# Nanobody recognition of a CesT family chaperone

The target is a CesT family type III secretion system chaperone from Lacisediminimonas, possibly one domain of the full protein.

Target sequence: MSWIEQSIKQFGRSVGISSLAFDGDGALRLGTGSGGTIELHHQHELSPPALLIIVSELVGFNRAARLRAALRLADFRQQAVSPLHVALDGDQLVLATRMDERAFSHPALESVLDQLDRLHLHIAERG

Starting nanobody sequence: QVQLVESGGGLVQPGRSLRLSCAASGYDIRLNAMAWYRQAPGKQRELVASIYRYGIVEYADSVKGRFTISRDNGKNTVYLQMNSLKPEDTAVYYCNVGGSDYWGQGTQVTVSS

The site centers on a target helix bearing Asp114, Asp117, Arg118 and Leu121, with Phe11 and Val15 nearby and a loop from Thr32 to Ser34 to one side. The nanobody sets CDR2 against the helix and CDR1 against the loop, while framework residues meet target Glu125.

Structures and outcomes alike are computed, with no experimental confirmation. Numbering runs sequentially along each chain and follows no antibody scheme. Every mutation is in the binder, and each variant is compared with its parent, the best design up to that point.

## R30V/Y54F/I56G

R30V/Y54F/I56G seems, by prediction, to favor binding. Position 54 gives up its hydrogen bond to target Ser14 but, as phenylalanine, adds Val15 to its contacts with Phe11 and Leu113, plausibly a better match for this nonpolar patch. Gly56 trades packing against target Asp114 for a backbone hydrogen bond, and position 30 stays peripheral. The variant becomes the parent.

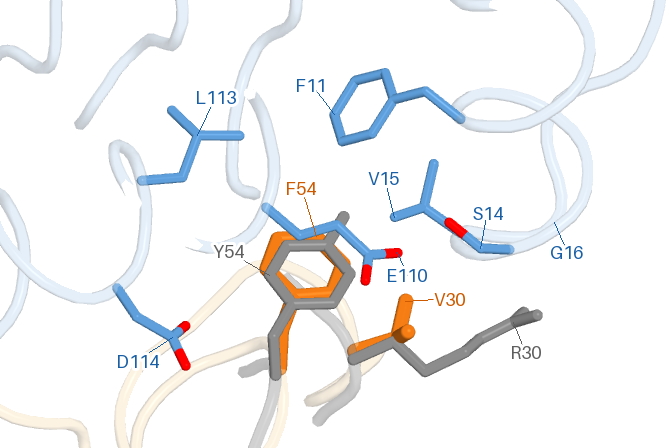
Y54F and R30V near target Phe11, Ser14 and Val15, with old side chains gray, new ones orange and target residues blue. The close-ups each come from a single predicted structure, whose polar contacts are dashed; the description keeps to bonds found in a majority of the models.

## S50K/Y52M

The model says S50K/Y52M weakens the interface. Met52 reaches the same helical residues as the tyrosine, and Lys50 rests against target Leu121. However, binder Tyr37 and Glu58 lose hydrogen bonds to target Glu125 and His122, which may account for the decline.

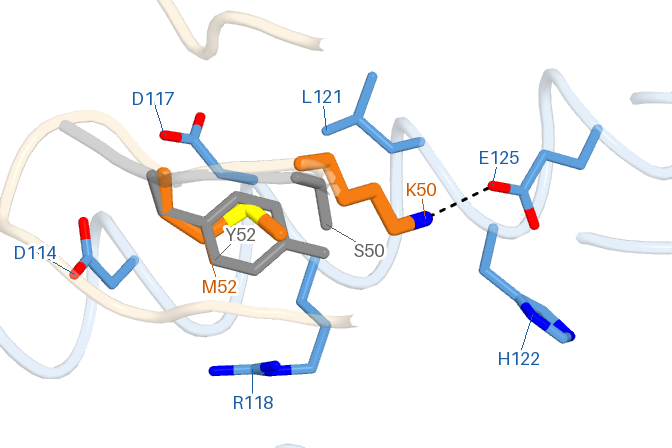
Y52M and S50K beside target Asp114, Arg118 and Leu121.

## R53D/Y102S

Carrying R53D/Y102S, the binder is predicted to interact far more weakly than the parent, and no reliable binding mode emerges. Binder Arg53 forms a salt bridge with target Asp117, so an aspartate there probably brings repulsion. Ser102 also removes the ring that lay against target Ser34.

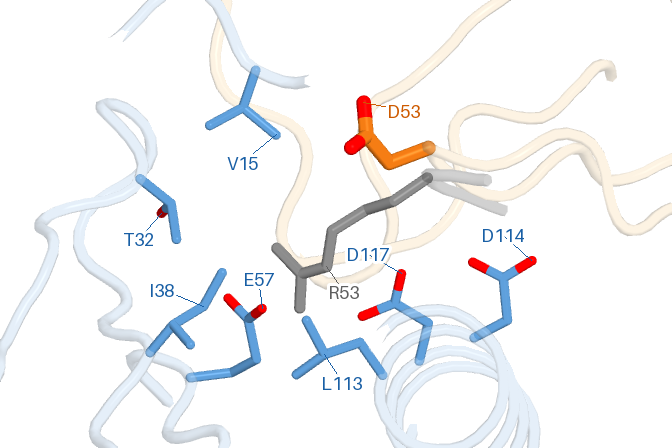
R53D, laid onto the parent's pose, near target Asp114 and Asp117.

## Y52W/G98P/G99A

Evaluating Y52W/G98P/G99A suggests much poorer binding. Trp52 keeps the tyrosine's partners and Pro98 meets target Leu121, but Ala99, now against Glu57, lacks the backbone hydrogen bond to target Arg66. Binder Leu31, Ala33 and Glu58 also lose contacts. A bulkier ring or a stiffer CDR3 could be shifting the fit.

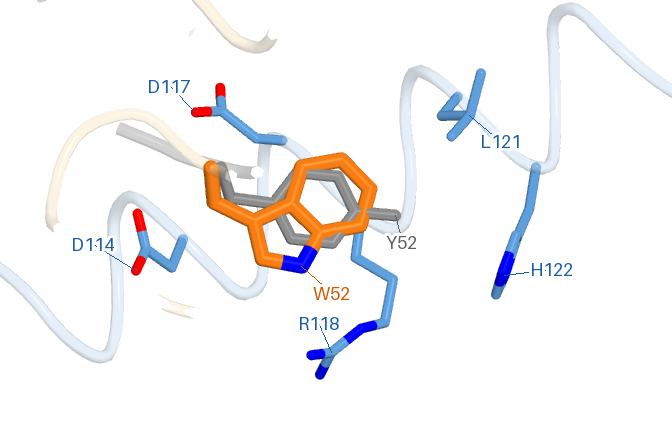
Y52W against target Asp114, Asp117, Arg118 and Leu121.

## V30I/A33F

Following V30I/A33F, the target is expected to be bound about as well as by the parent. Ile30 settles against target Val15, Phe33 extends from Asp117 to His120 and Leu121, and binder Arg53 gains a salt bridge to target Glu57. These additions bring no clear benefit, and the parent is retained.

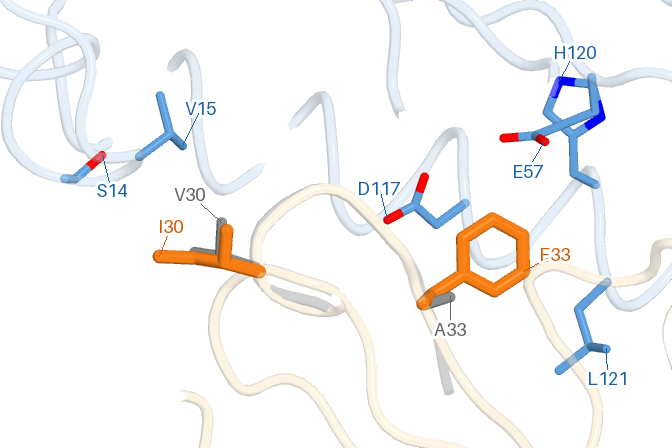
A33F and V30I near target Val15, Asp117, His120 and Leu121.

## S50R/R53K/Y102E

With S50R/R53K/Y102E in place, the binder appears in the model to roughly match the parent. Lys53 preserves the salt bridge to target Asp117, and Arg50 forms one with Glu125. Meanwhile, binder Tyr37 leaves that glutamate and position 102 releases target Ser34. Gains and losses may cancel, and the parent stays.

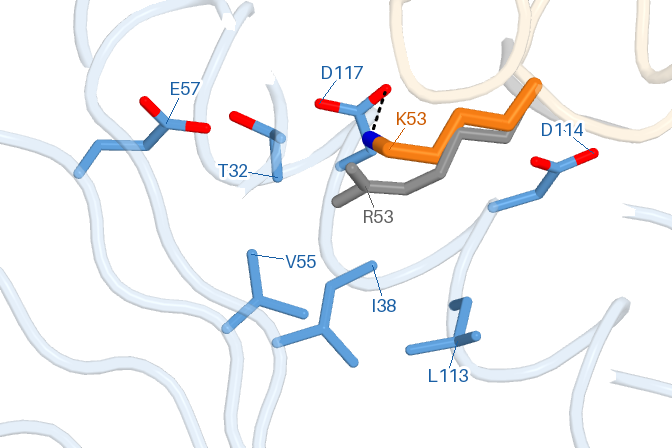
R53K near target Ile38, Asp114 and Asp117.

## D28T/F54Y/E58D

D28T/F54Y/E58D looks unfavorable to predicted binding. Tyr54 recovers the hydrogen bond to target Ser14 at the expense of Val15. Asp58 keeps the salt bridge to target Arg118, without the glutamate's packing or its bond to His122, while position 28 still only grazes target Thr32. Binder Asn32 and Tyr52 lose contacts too, so the cause is uncertain.

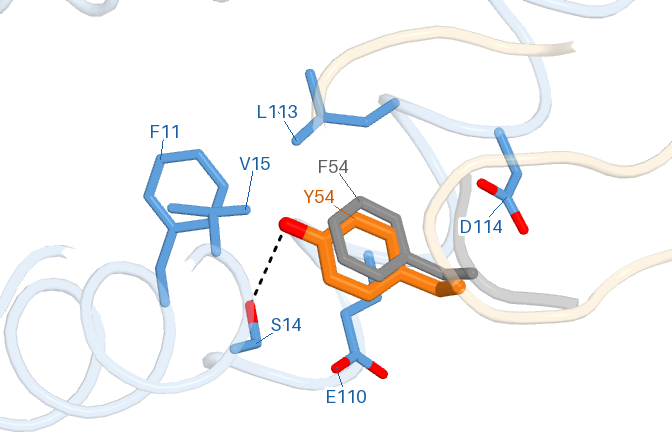
F54Y among target Phe11, Ser14, Val15 and Leu113.

## F54Y/E58Q/V97Y

According to the model, F54Y/E58Q/V97Y loosens the interface. Tyr54 withdraws from target Phe11, Val15 and Leu113, and neutral Gln58 cannot form the salt bridge with Arg118. Tyr97 lies against target Ser34 and new hydrogen bonds appear elsewhere, but these apparently do not compensate.

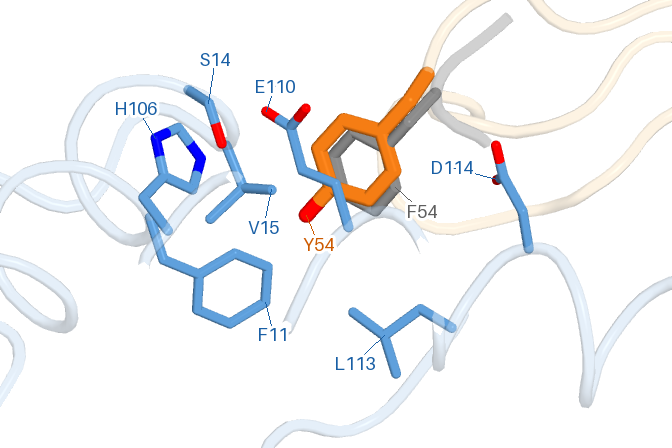
F54Y with target Phe11, Val15, Glu110 and Asp114.

## N32S/E58L

Bearing N32S/E58L, the binder forms a weaker computed interaction than the parent. The shorter Ser32 still bonds to the backbone of target Thr32 but no longer to Ser34. Leu58 offers target Arg118 no countercharge and finds no lasting partner, and binder Tyr37 loses target Glu125.

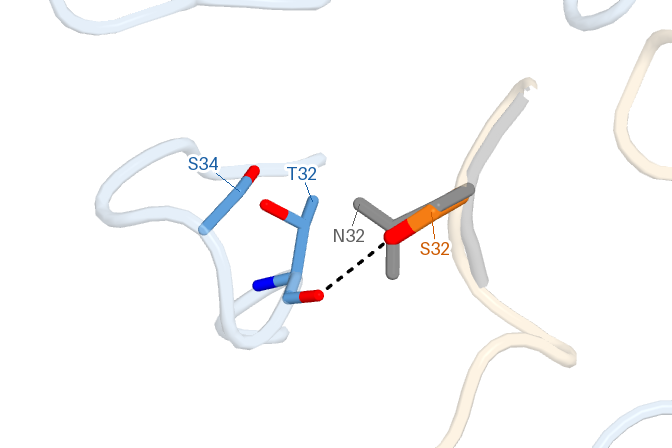
N32S beside target Thr32 and Ser34.

## R53K/E58D

Modelling R53K/E58D suggests much better binding. Lys53 reproduces the arginine's contacts, including the salt bridge to target Asp117. Asp58 holds only its salt bridge to target Arg118, so the contacts do not explain the gain. Each mutation appeared earlier in other company without an improvement, and neither can be credited alone. This pair is carried forward in the new parent.

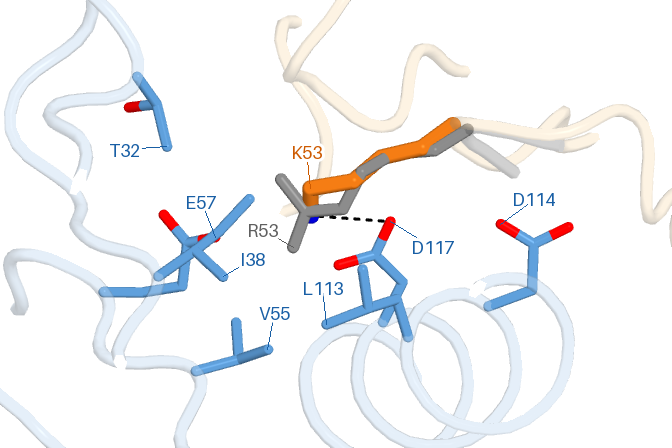
R53K alongside target Ile38, Asp114 and Asp117.

## L31S/S50M/F54R

After L31S/S50M/F54R, the target is predicted to be held far less well, and the model cannot place the binder with confidence. Binder Leu31 and Phe54 both cover target Val15 in the parent, so a small polar group and a charge probably strip away important hydrophobic contact. The effect of Met50, at a position near target Leu121, cannot be separated.

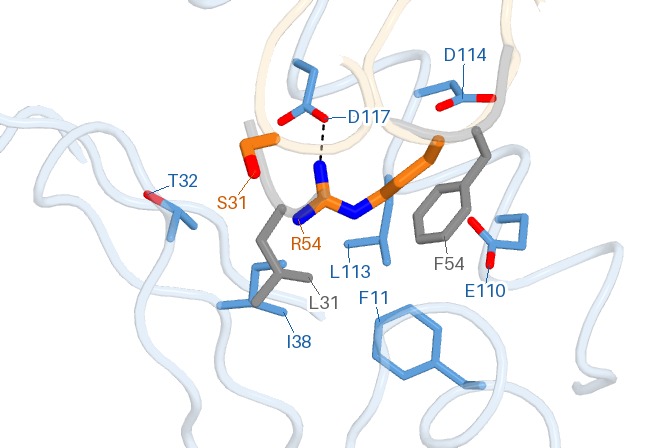
F54R and L31S with target Phe11, Thr32, Ile38 and Leu113.

## N32P/Y52F/G99R

With N32P/Y52F/G99R, the modelled binder falls far short of the parent. Arg99 makes salt bridges with target Glu57 and Asp117, though the backbone bond to Arg66 is gone, and Phe52 keeps the tyrosine's partners. Pro32 touches target Gly33 but loses the hydrogen bonds to Thr32 and Ser34. Binder Tyr27 and Leu31 also shed contacts, suggesting a disturbed CDR1.

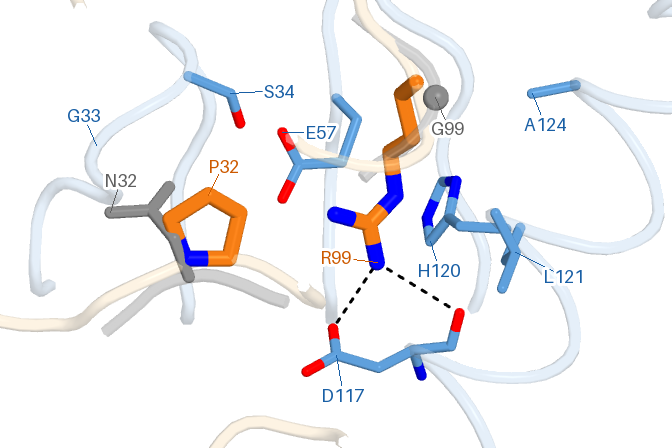
G99R and N32P near target Gly33, Ser34, Glu57 and Asp117.

## L31M/D58G

L31M/D58G appears strongly unfavorable to computed binding. Met31 retains target Val15 and Thr32 and adds Leu30, although binder Tyr27 and Val30 lose some packing. Gly58 has no side chain to pair with target Arg118, and that missing salt bridge is a likely contributor.

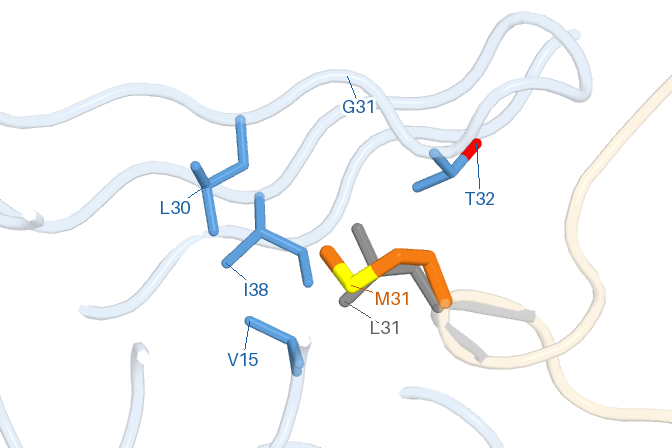
L31M among target Val15, Leu30 and Thr32.

## N32Y/D101R

The model has N32Y/D101R greatly weakening the interface. Tyr32 bonds along the target backbone from Thr32 to Ser34, yet binder Val30, Ala33 and Tyr102 all lose contacts, as if the large ring displaced its neighbors. Arg101 only brushes target Phe61, against which the aspartate rested.

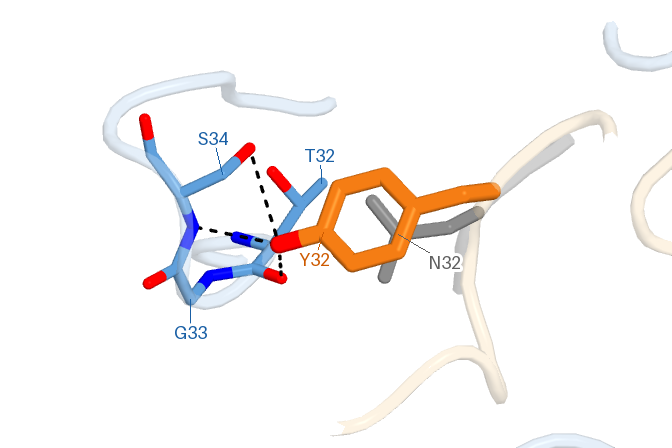
N32Y along target Thr32, Gly33 and Ser34.

## Y52D/G99S

Carrying Y52D/G99S, the binder is expected to interact far more weakly, and its placement becomes unreliable. Asp52 replaces a broad ring with a negative charge close to target Asp114 and Asp117, probably costing packing and adding repulsion. Ser99 may also disturb the backbone bond to target Arg66.

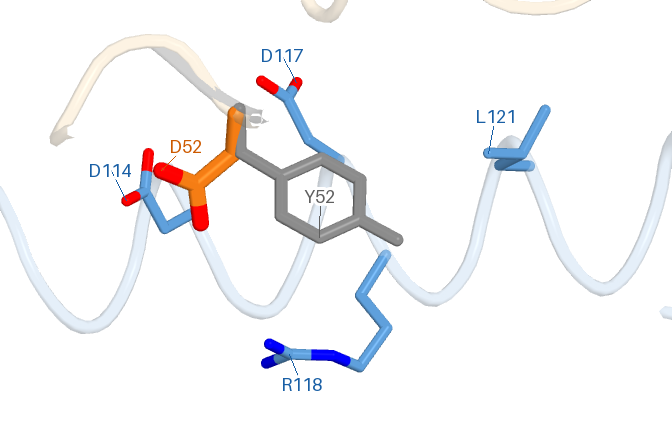
Y52D, superposed on the parent's pose, near target Asp114, Asp117, Arg118 and Leu121.

## D28F/I29F/G99Y

The calculation for D28F/I29F/G99Y points to better binding. Tyr99 keeps the backbone bond to target Arg66, lies against Glu57, Asp117, His120 and Leu121, and hydrogen bonds to Asp117. Phe28 turns a marginal position into one that covers target Ile17 and Thr32 and pairs with the Thr32 backbone. Phe29 makes no persistent contact, while binder Leu31 gains target Ile38. The rings at 28 and 99 plausibly both help, and all three mutations pass into the new parent.

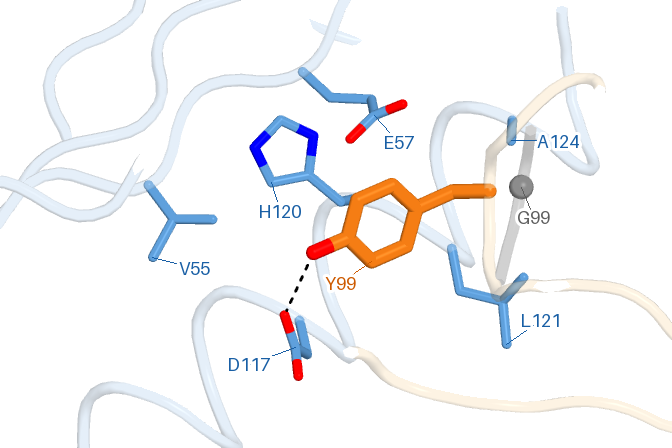
G99Y among target Glu57, Asp117, His120 and Leu121.

## G26R/S50A/Y102D

Following G26R/S50A/Y102D, the target is predicted to be bound much worse than by the parent. Neither Arg26 nor Asp102 holds the target, and Ala50, like the serine, only skims Leu121. Binder Tyr102 and Tyr27 no longer cover the target loop, and binder Phe28 leaves Ile17. A new salt bridge from binder Asp101 to target Arg66 seems insufficient to offset this.

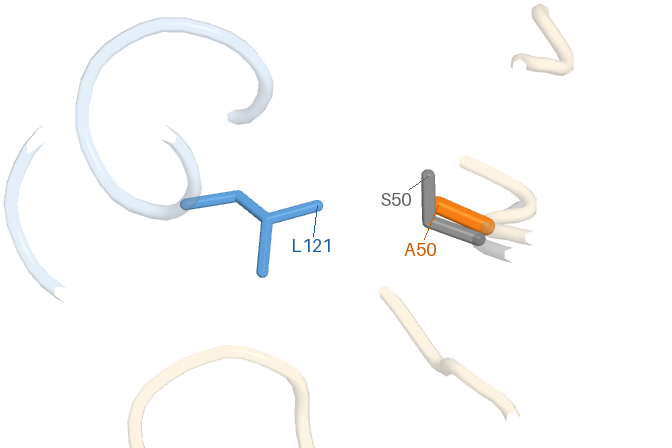
S50A next to target Leu121.

## F28P/V30I/Y99R

With F28P/V30I/Y99R in place, the binder appears to underperform the parent in the model. Pro28 loses target Ile17 and, lacking an amide hydrogen, the backbone bond to Thr32. Arg99 gains a salt bridge to target Glu57 but forfeits the bonds to Arg66 and Asp117. Ile30 keeps target Val15, while binder Tyr27 and Leu31 lose packing.

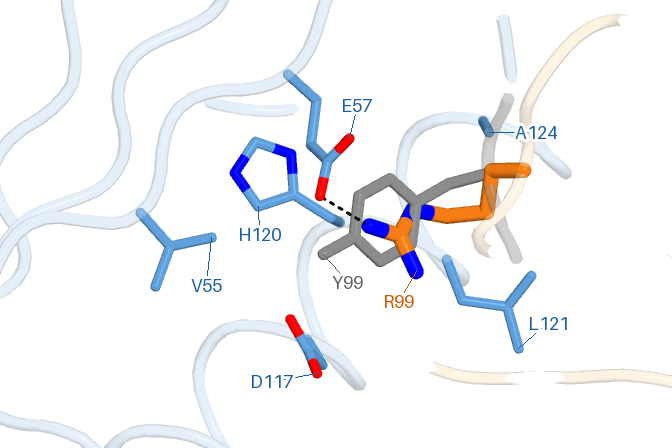
Y99R near target Glu57, Asp117, His120 and Leu121.

## What the target asks of a binder

The best design overall carries D28F/I29F/R30V/R53K/Y54F/I56G/E58D/G99Y. It is predicted to bind far better than the starting nanobody, through a confidently modelled interface.

Final sequence: QVQLVESGGGLVQPGRSLRLSCAASGYFFVLNAMAWYRQAPGKQRELVASIYKFGGVDYADSVKGRFTISRDNGKNTVYLQMNSLKPEDTAVYYCNVGYSDYWGQGTQVTVSS

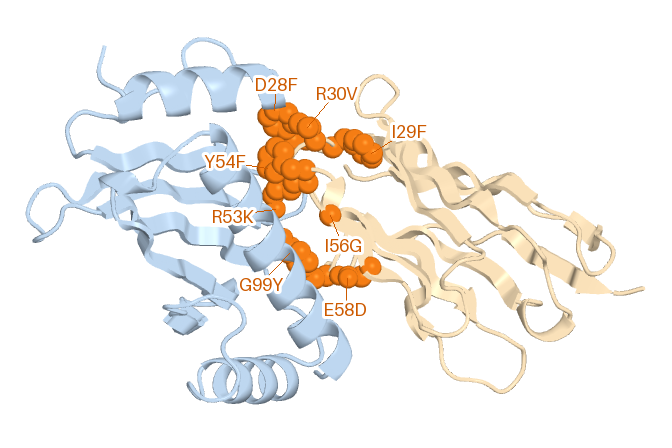
The final complex, with the target pale blue, the binder pale orange and side chains that differ from the start as orange spheres.

Along the target helix, the predictions favor complementary charges: lysine or arginine at binder position 53 for Asp117, and an acid at 58 for Arg118, with Lys53 and Asp58 the best pairing seen. Binder Tyr52 and Tyr99 supply broad contact with this helix, while the backbone from 53 to 56, ending in glycine, bonds to target Asp114.

The patch around target Phe11, Val15 and Ile17 appears to prefer nonpolar side chains, namely binder Phe54, Leu31 and Phe28. The neighboring target loop is served by hydrogen bonds from binder Asn32 and by the rings of Tyr27 and Tyr102, and binder Tyr37 holds target Glu125.

Since mutations always come in groups, the cautions are inferences. The predictions disfavor acids at binder positions 52 and 53, uncharged residues at 58, polar groups at 31 and 54, and proline at 28 or 32. They also discourage new salt bridges or extra bulk gained at the cost of existing CDR1 contacts.